# Fitting a helical minibinder to an Arc-like domain protein

The chemical problem at this site was how to cover leucines and phenylalanines spread over both helices and strands, while also suiting the charged groups and exposed backbone around them. The target was an Arc-like DNA binding domain-containing protein from Roseobacteraceae, and the binder was an 81-residue miniprotein that met it with helices 3 and 4.

Target sequence: MTQPENRTFKDQFMLRLPDGLRDRVKDAAEKNGRSMNAEIVQLLEREYPEDTYTAEDFLALLATVTNAPSLDDQINAEETLNKTLQHLRFDFSAHIVNGAVTFLRNGDK

Starting binder: MSEVLKKIREVAEEFAKGLDEETAERLRRIVNNPELSPKEKIAKAFVVVLKNVKSKDEFFKVFKTYGELKKLEHEEERRAQ

Co-folded model of the target and the binder:
Amino acid sequence: MTQPENRTFKDQFMLRLPDGLRDRVKDAAEKNGRSMNAEIVQLLEREYPEDTYTAEDFLALLATVTNAPSLDDQINAEETLNKTLQHLRFDFSAHIVNGAVTFLRNGDK
Amino acid sequence: MSEVLKKIREVAEEFAKGLDEETAERLRRIVNNPELSPKEKIAKAFVVVLKNVKSKDEFFKVFKTYGELKKLEHEEERRAQ
Repeated sequence: MTQPENRTFKDQFMLRLPDGLRDRVKDAAEKNGRSMNAEIVQLLEREYPEDTYTAEDFLALLATVTNAPSLDDQINAEETLNKTLQHLRFDFSAHIVNGAVTFLRNGDK
Repeated sequence: MSEVLKKIREVAEEFAKGLDEETAERLRRIVNNPELSPKEKIAKAFVVVLKNVKSKDEFFKVFKTYGELKKLEHEEERRAQ
């Protein structure tokens, strides 16, 4: 991929599919009432969603963890934050240590 | 000056090095504004910095720094009781 994404017209590239996959995608597209191209784009958008979280949204999530009134609320807020980080494919997560939140790279436990 | 306010200013100068001059000035106005509490400074500065980072490694640094500042803030609040 060499094309920058800051242009106003659609990106194109050639996709080679292993034997049988083209037909399976075609069958799914027909079941869903759309073209093969639309079927593939929908799948890619599901796996690689646009980032819909603003800086303010992240602040609200963080504040929920840091200002939680009880340990149970803090654990629940931490879980929600970590699910969001995982969904957005970040390689770090929140951890509660002695009532304080810290962040570690996944795998640095 | 309080320990949390001192740390806020140190962190802001570090992040300002990676920002364009206009954004860096905005960050400095926030952290040096005597009308803002430490809570308000952390929140407003976080938004400015996060809107201007472009990589997931930079997100990690911002989130980790936020946690450190909130830990200091909570420690200062306990001592003031």

Every structure and outcome here was computed, and none was measured. Each variant was built on the working design, the best so far, and compared with it. Substitutions always refer to the binder.

## The start of helix 4 and the target's loop

The first variant was E3P/K56R. Its predicted effect on affinity was beneficial, and it became the working design. Binder position 3 had no steady target contact before or after. R56, like the lysine, hydrogen-bonded to the backbone of target L88 and R89 and packed on F90. Arginine suits backbone carbonyls, but the unchanged contacts did not explain the gain, and neither substitution could be credited alone.

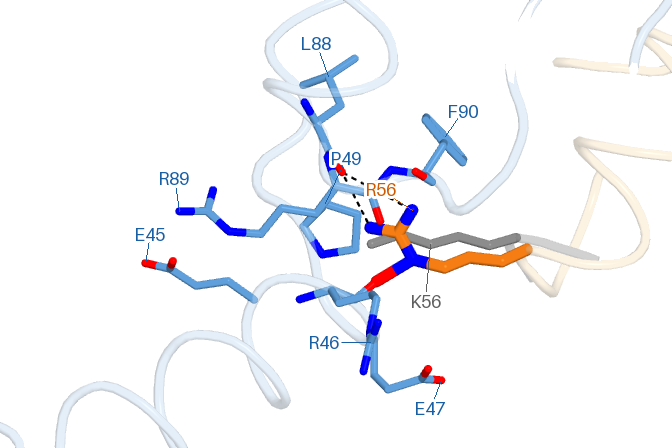
K56R near target L88, R89 and F90, with the old side chain in gray, the new one in orange and target residues in blue. Each close-up shows one of several predicted models, with close polar atoms joined by dashes; the text follows the consensus of the predictions, so the two can differ.

R56Y was flagged for a large predicted affinity loss. The binder could no longer be placed with confidence. Tyrosine probably could not reach the target's loop backbone the way a flexible, positively charged side chain did.

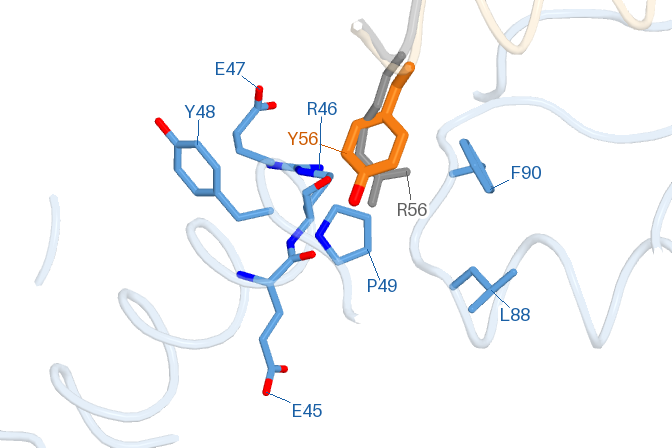
R56Y laid onto the earlier pose, near target L88 and F90.

## The middle of helix 4 and the target's leucines

With Y66T, modelled binding suffered badly. Binder Y66 had rested on target L59 and L62, and the variant had no reliable pose. Threonine is short and less suited to a helix, so it may have left those leucines uncovered.

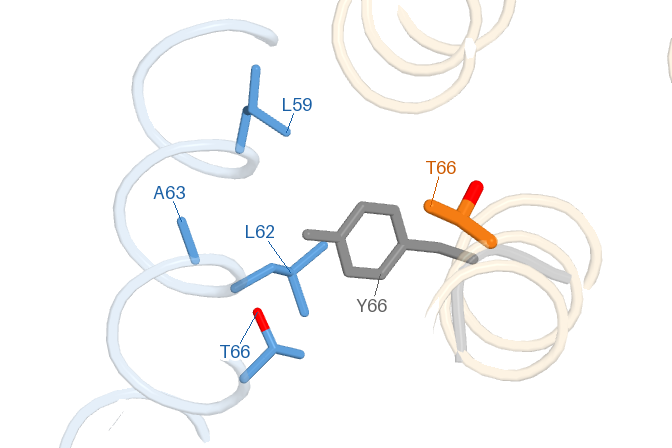
Y66T laid onto the earlier pose, near target L59 and L62.

The expected effect of Y66K was strongly detrimental. Again no dependable complex emerged. Lysine has the length, but a thin, charged chain was presumably a poor replacement for tyrosine against leucines.

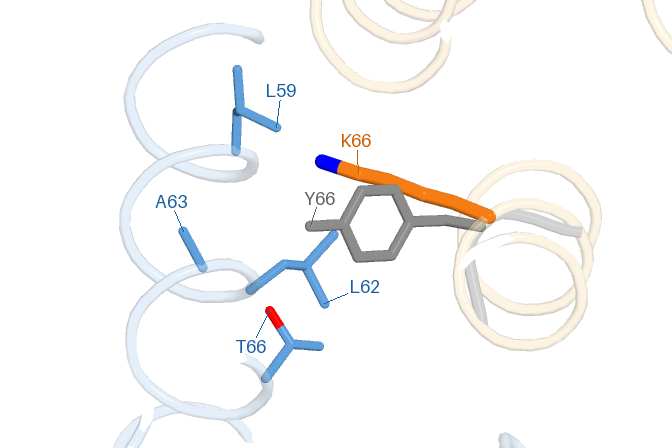
Y66K laid onto the earlier pose, near target L59 and L62.

F63M pointed to a large drop in predicted affinity. Binder F63 had sat among target F58, L62, F92 and F103, bridging helix and strands. With methionine the pose was uncertain, suggesting that this pocket needed a broad ring as well as hydrophobicity.

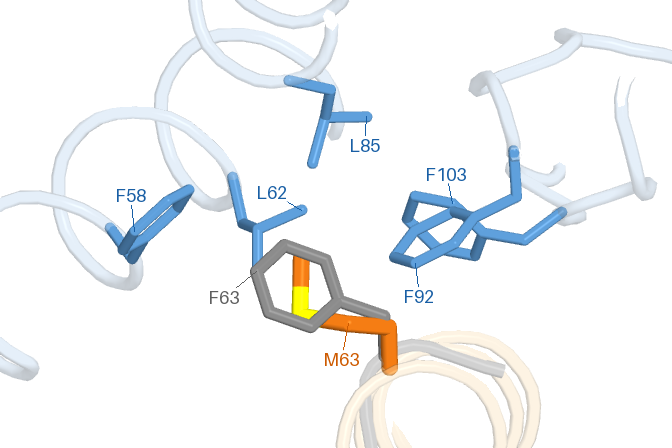
F63M among target F58, L62, F92 and F103.

## Along the target's strands

With K71Q, modelled binding improved, and the substitution was carried forward. The lysine had only packed on target A100. Glutamine kept that contact and hydrogen-bonded to the backbone of V97, A100 and V101. An amide can both donate and accept, which plausibly suited this exposed backbone. Binder H74 also gained a hydrogen bond to the backbone of target N98 and contact with G99. Binder R56 gained packing on target R89, while binder Y66 lost target L59.

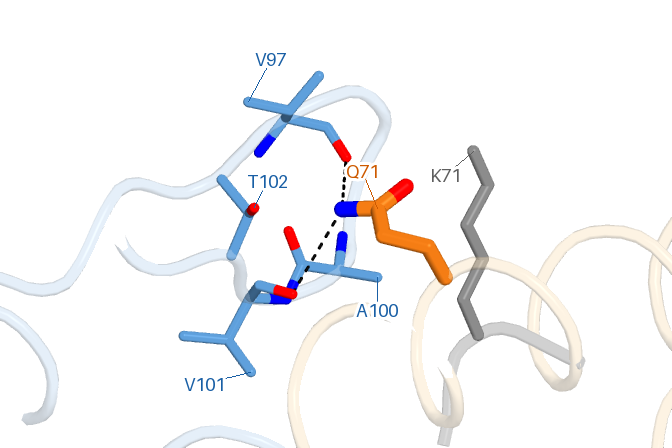
K71Q beside target V97, A100 and V101.

The computed effect of G67M/Q71M was severely detrimental. No convincing pose remained. Binder G67 had just grazed target V101, T102 and F103, so methionine may have crowded the strand, while M71 could not make the amide's hydrogen bonds. Either could have been responsible.

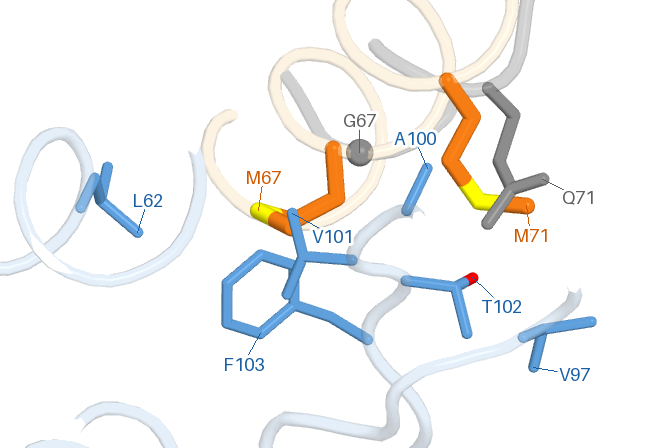
G67M/Q71M laid onto the earlier pose, near target V97 and A100 through F103.

## Helices 3 and 4 across the hydrophobic face

L50V was flagged for a steep loss of predicted affinity. Binder L50 had touched target A55 and F58, but the shorter valine reached only A55. Binder V47 also lost target E56, binder F60 lost target F103, and binder Q71 lost its bond to target V101. The gap apparently disturbed the fit well beyond helix 3.

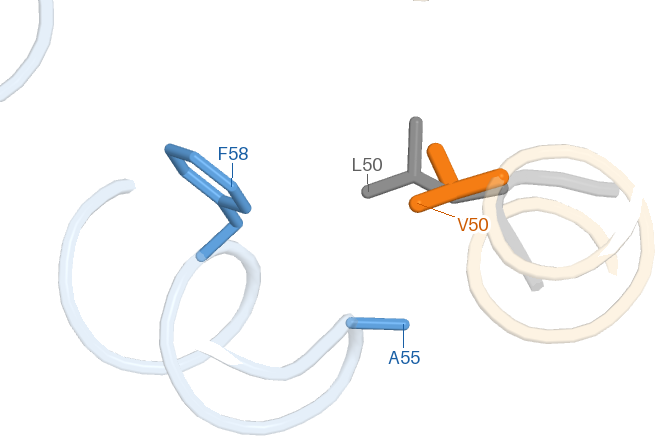
L50V beside target A55 and F58.

On K70Q, predicted binding suffered greatly. Binder K70 had packed on target T66, and the variant's placement was unreliable. Lysine's length or charge may have mattered, though that modest contact did not explain so large a loss.

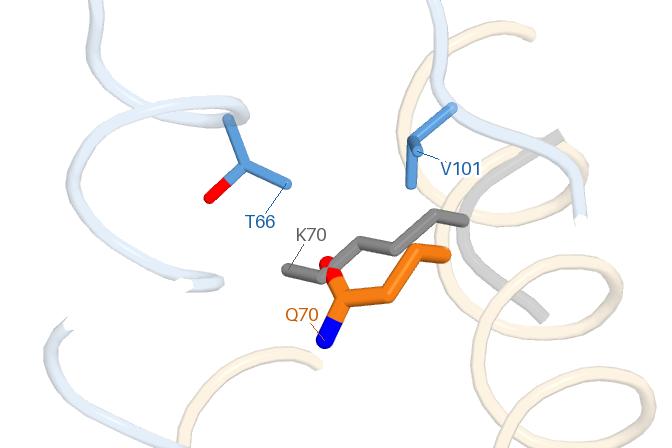
K70Q laid onto the earlier pose, near target T66 and V101.

The expected effect of K51Y/F60K was very harmful. The model found no trustworthy arrangement. Binder K51 had packed on target A55 and formed a salt bridge with E56, which tyrosine could not replace. Binder F60 had covered target F92, F103, L104 and R105, an unpromising place for a positive charge. Their separate costs were unknown.

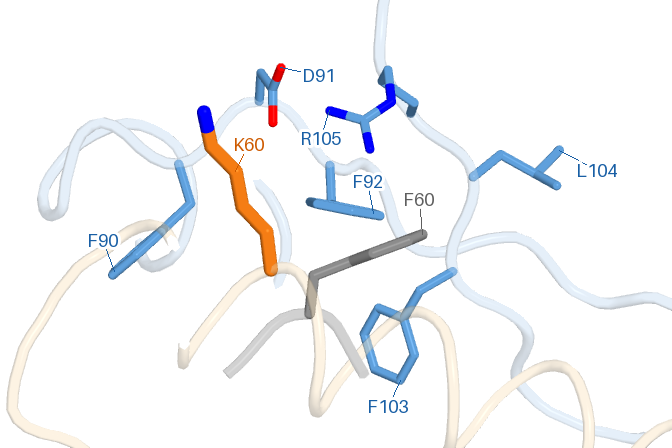
F60K near target F92, F103, L104 and R105.

K64N/K70L signalled a large computed affinity loss. The pose was again in doubt. Binder K64 had only brushed target F103, while binder K70 had lain on target T66. The earlier K70Q result made position 70 a suspect, but K64N was never tried alone.

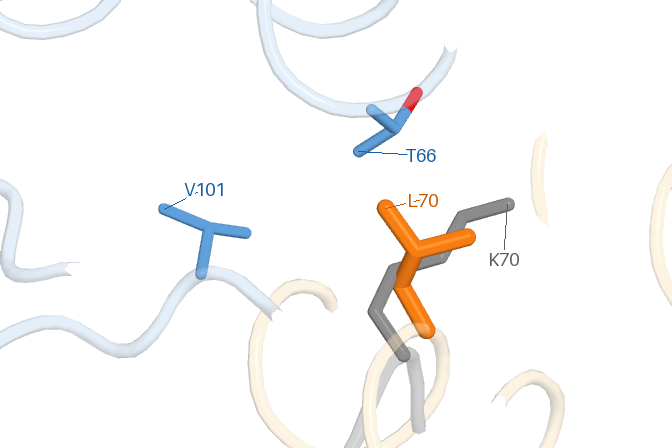
K70L laid onto the earlier pose, near target T66 and V101.

With Y66F, modelled binding fell sharply. Binder Y66 had been packing on target L62, and phenylalanine gave no secure pose despite keeping the ring. The hydroxyl therefore seemed to matter, although no hydrogen bond to the target accounted for it.

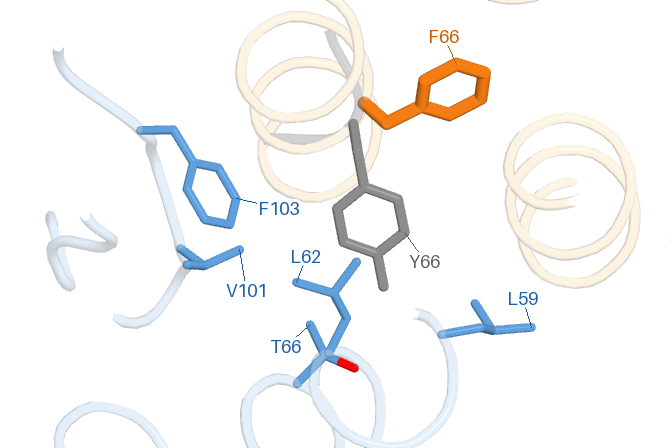
Y66F laid onto the earlier pose, near target L59, L62 and T66.

The predicted effect of F63L was strongly detrimental. Leucine kept target F58, F92 and F103 but lost L62. Binder L50 and Y66 picked up target L59, yet binder A43 lost it, and binder F46 lost target F58 and L62. As with methionine, the pocket was probably underfilled, and here the neighbouring packing shifted.

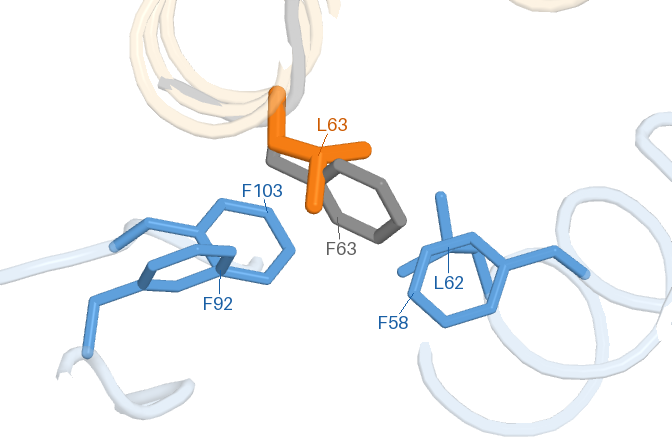
F63L among target F58, L62, F92 and F103.

F46A/F60Q was flagged for a major drop in expected affinity. No well-defined complex was found. Binder F46 had covered target F58, L59 and L62, and binder F60 had covered the strand patch around target F92 and F103. Removing both rings likely sacrificed much hydrophobic burial, though the blame could not be divided.

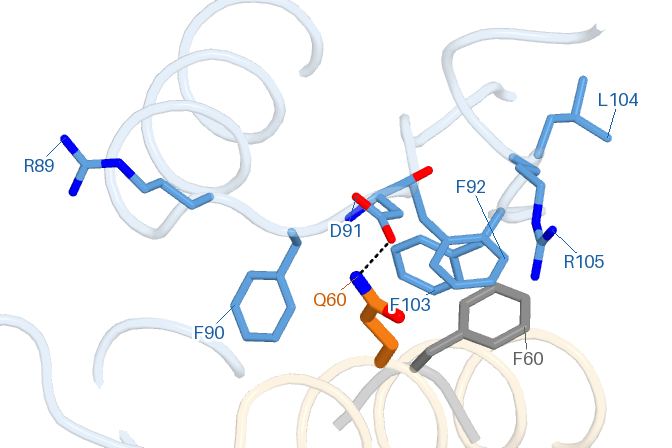
F60Q near target F92, F103, L104 and R105.

## Around target F58 and L62

With F59Y, predicted binding improved, and this became the working design. Binder F59 had by then been packing on target F58 and F90. Tyrosine kept both and added F92, while binder R56 gave up its packing on target R89. The ring may have settled more fully into the aromatic cluster, and its hydroxyl showed no hydrogen bond to the target.

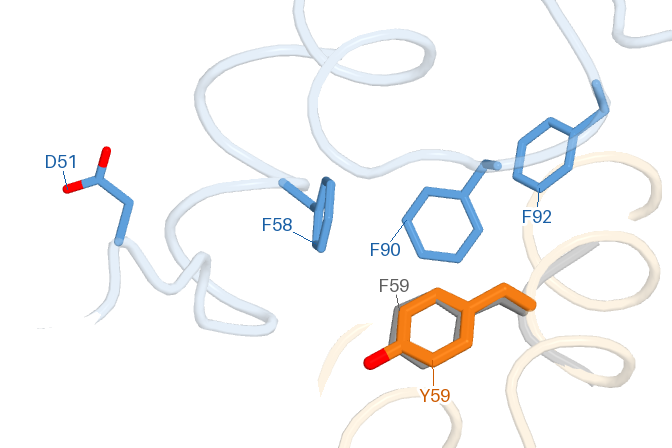
F59Y near target D51, F58, F90 and F92.

The computed effect of L50I was detrimental. Like valine, isoleucine kept target A55 and lost F58, and binder V47 lost target E56 and L59. Isoleucine matches leucine in size, so branching close to the backbone seemed the likelier problem.

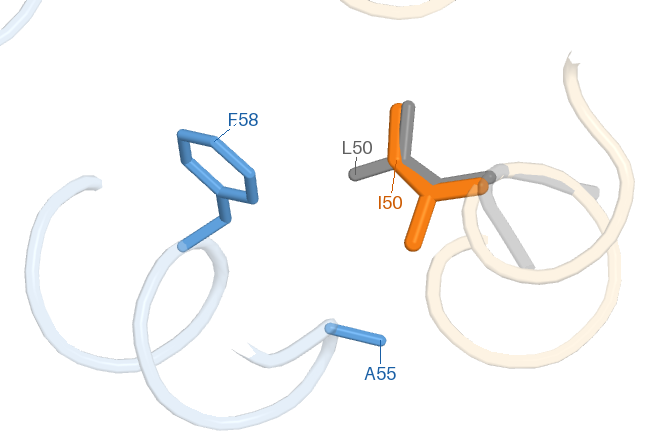
L50I beside target A55 and F58.

Y66I pointed to a large predicted affinity loss. Binder Y66 had been touching target L62 and V101, and isoleucine retained only L62. Binder K70 picked up target V101, but binder A43 lost target L59, and binder F46 and L50 lost target F58. Tyrosine's reach may have helped keep helix 3 seated.

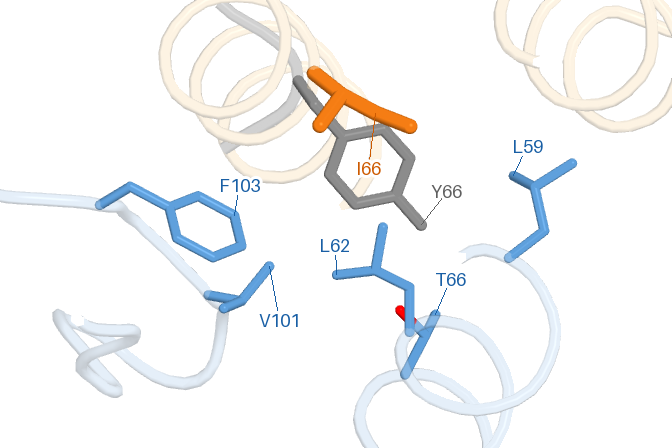
Y66I near target L59, L62 and V101.

## What this target wants from a binder

The best design carried E3P/K56R/F59Y/K71Q. It was predicted to bind far better than the start, with a confidently modelled interface.

Final binder: MSPVLKKIREVAEEFAKGLDEETAERLRRIVNNPELSPKEKIAKAFVVVLKNVKSRDEYFKVFKTYGELKQLEHEEERRAQ

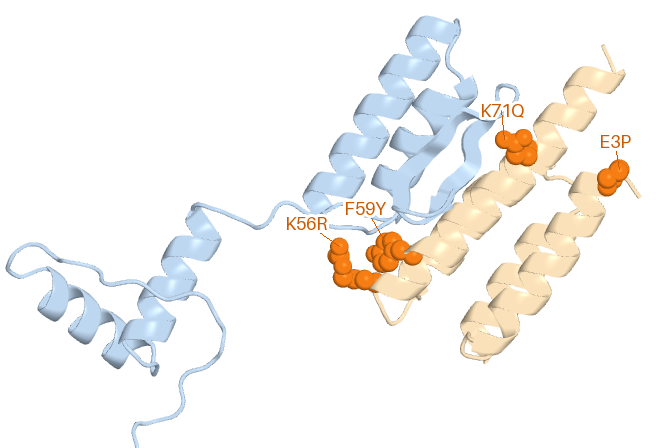
The final complex, with the target in pale blue, the binder in pale orange and the changed side chains as orange spheres.

The predictions favored an aromatic centre on the binder: F63 bridging the target's helix and strands, Y59 against target F58, F90 and F92, and tyrosine specifically at 66. Binder F46 and F60 covered the flanking hydrophobic surface, although they were replaced only in paired substitutions. On helix 3, A43 and V47 packed on the target's helix, and position 50 did best with leucine reaching target F58.

At the edges, the predictions favored polar side chains that reach the target's backbone: binder R56 (or the original lysine) at one end of helix 4, and Q71, supported by H74, at the other. They also favored keeping binder K70. The binder's K51 salt bridge to target E56 and its small G67 look worth retaining, on less direct evidence.

The changes to avoid, by these predictions, were methionine or leucine at binder position 63, β-branched residues at 50, tyrosine at 56, and replacing Y66 or K70. Even conservative swaps were often costly, so shape and reach appeared to matter as much as hydrophobicity.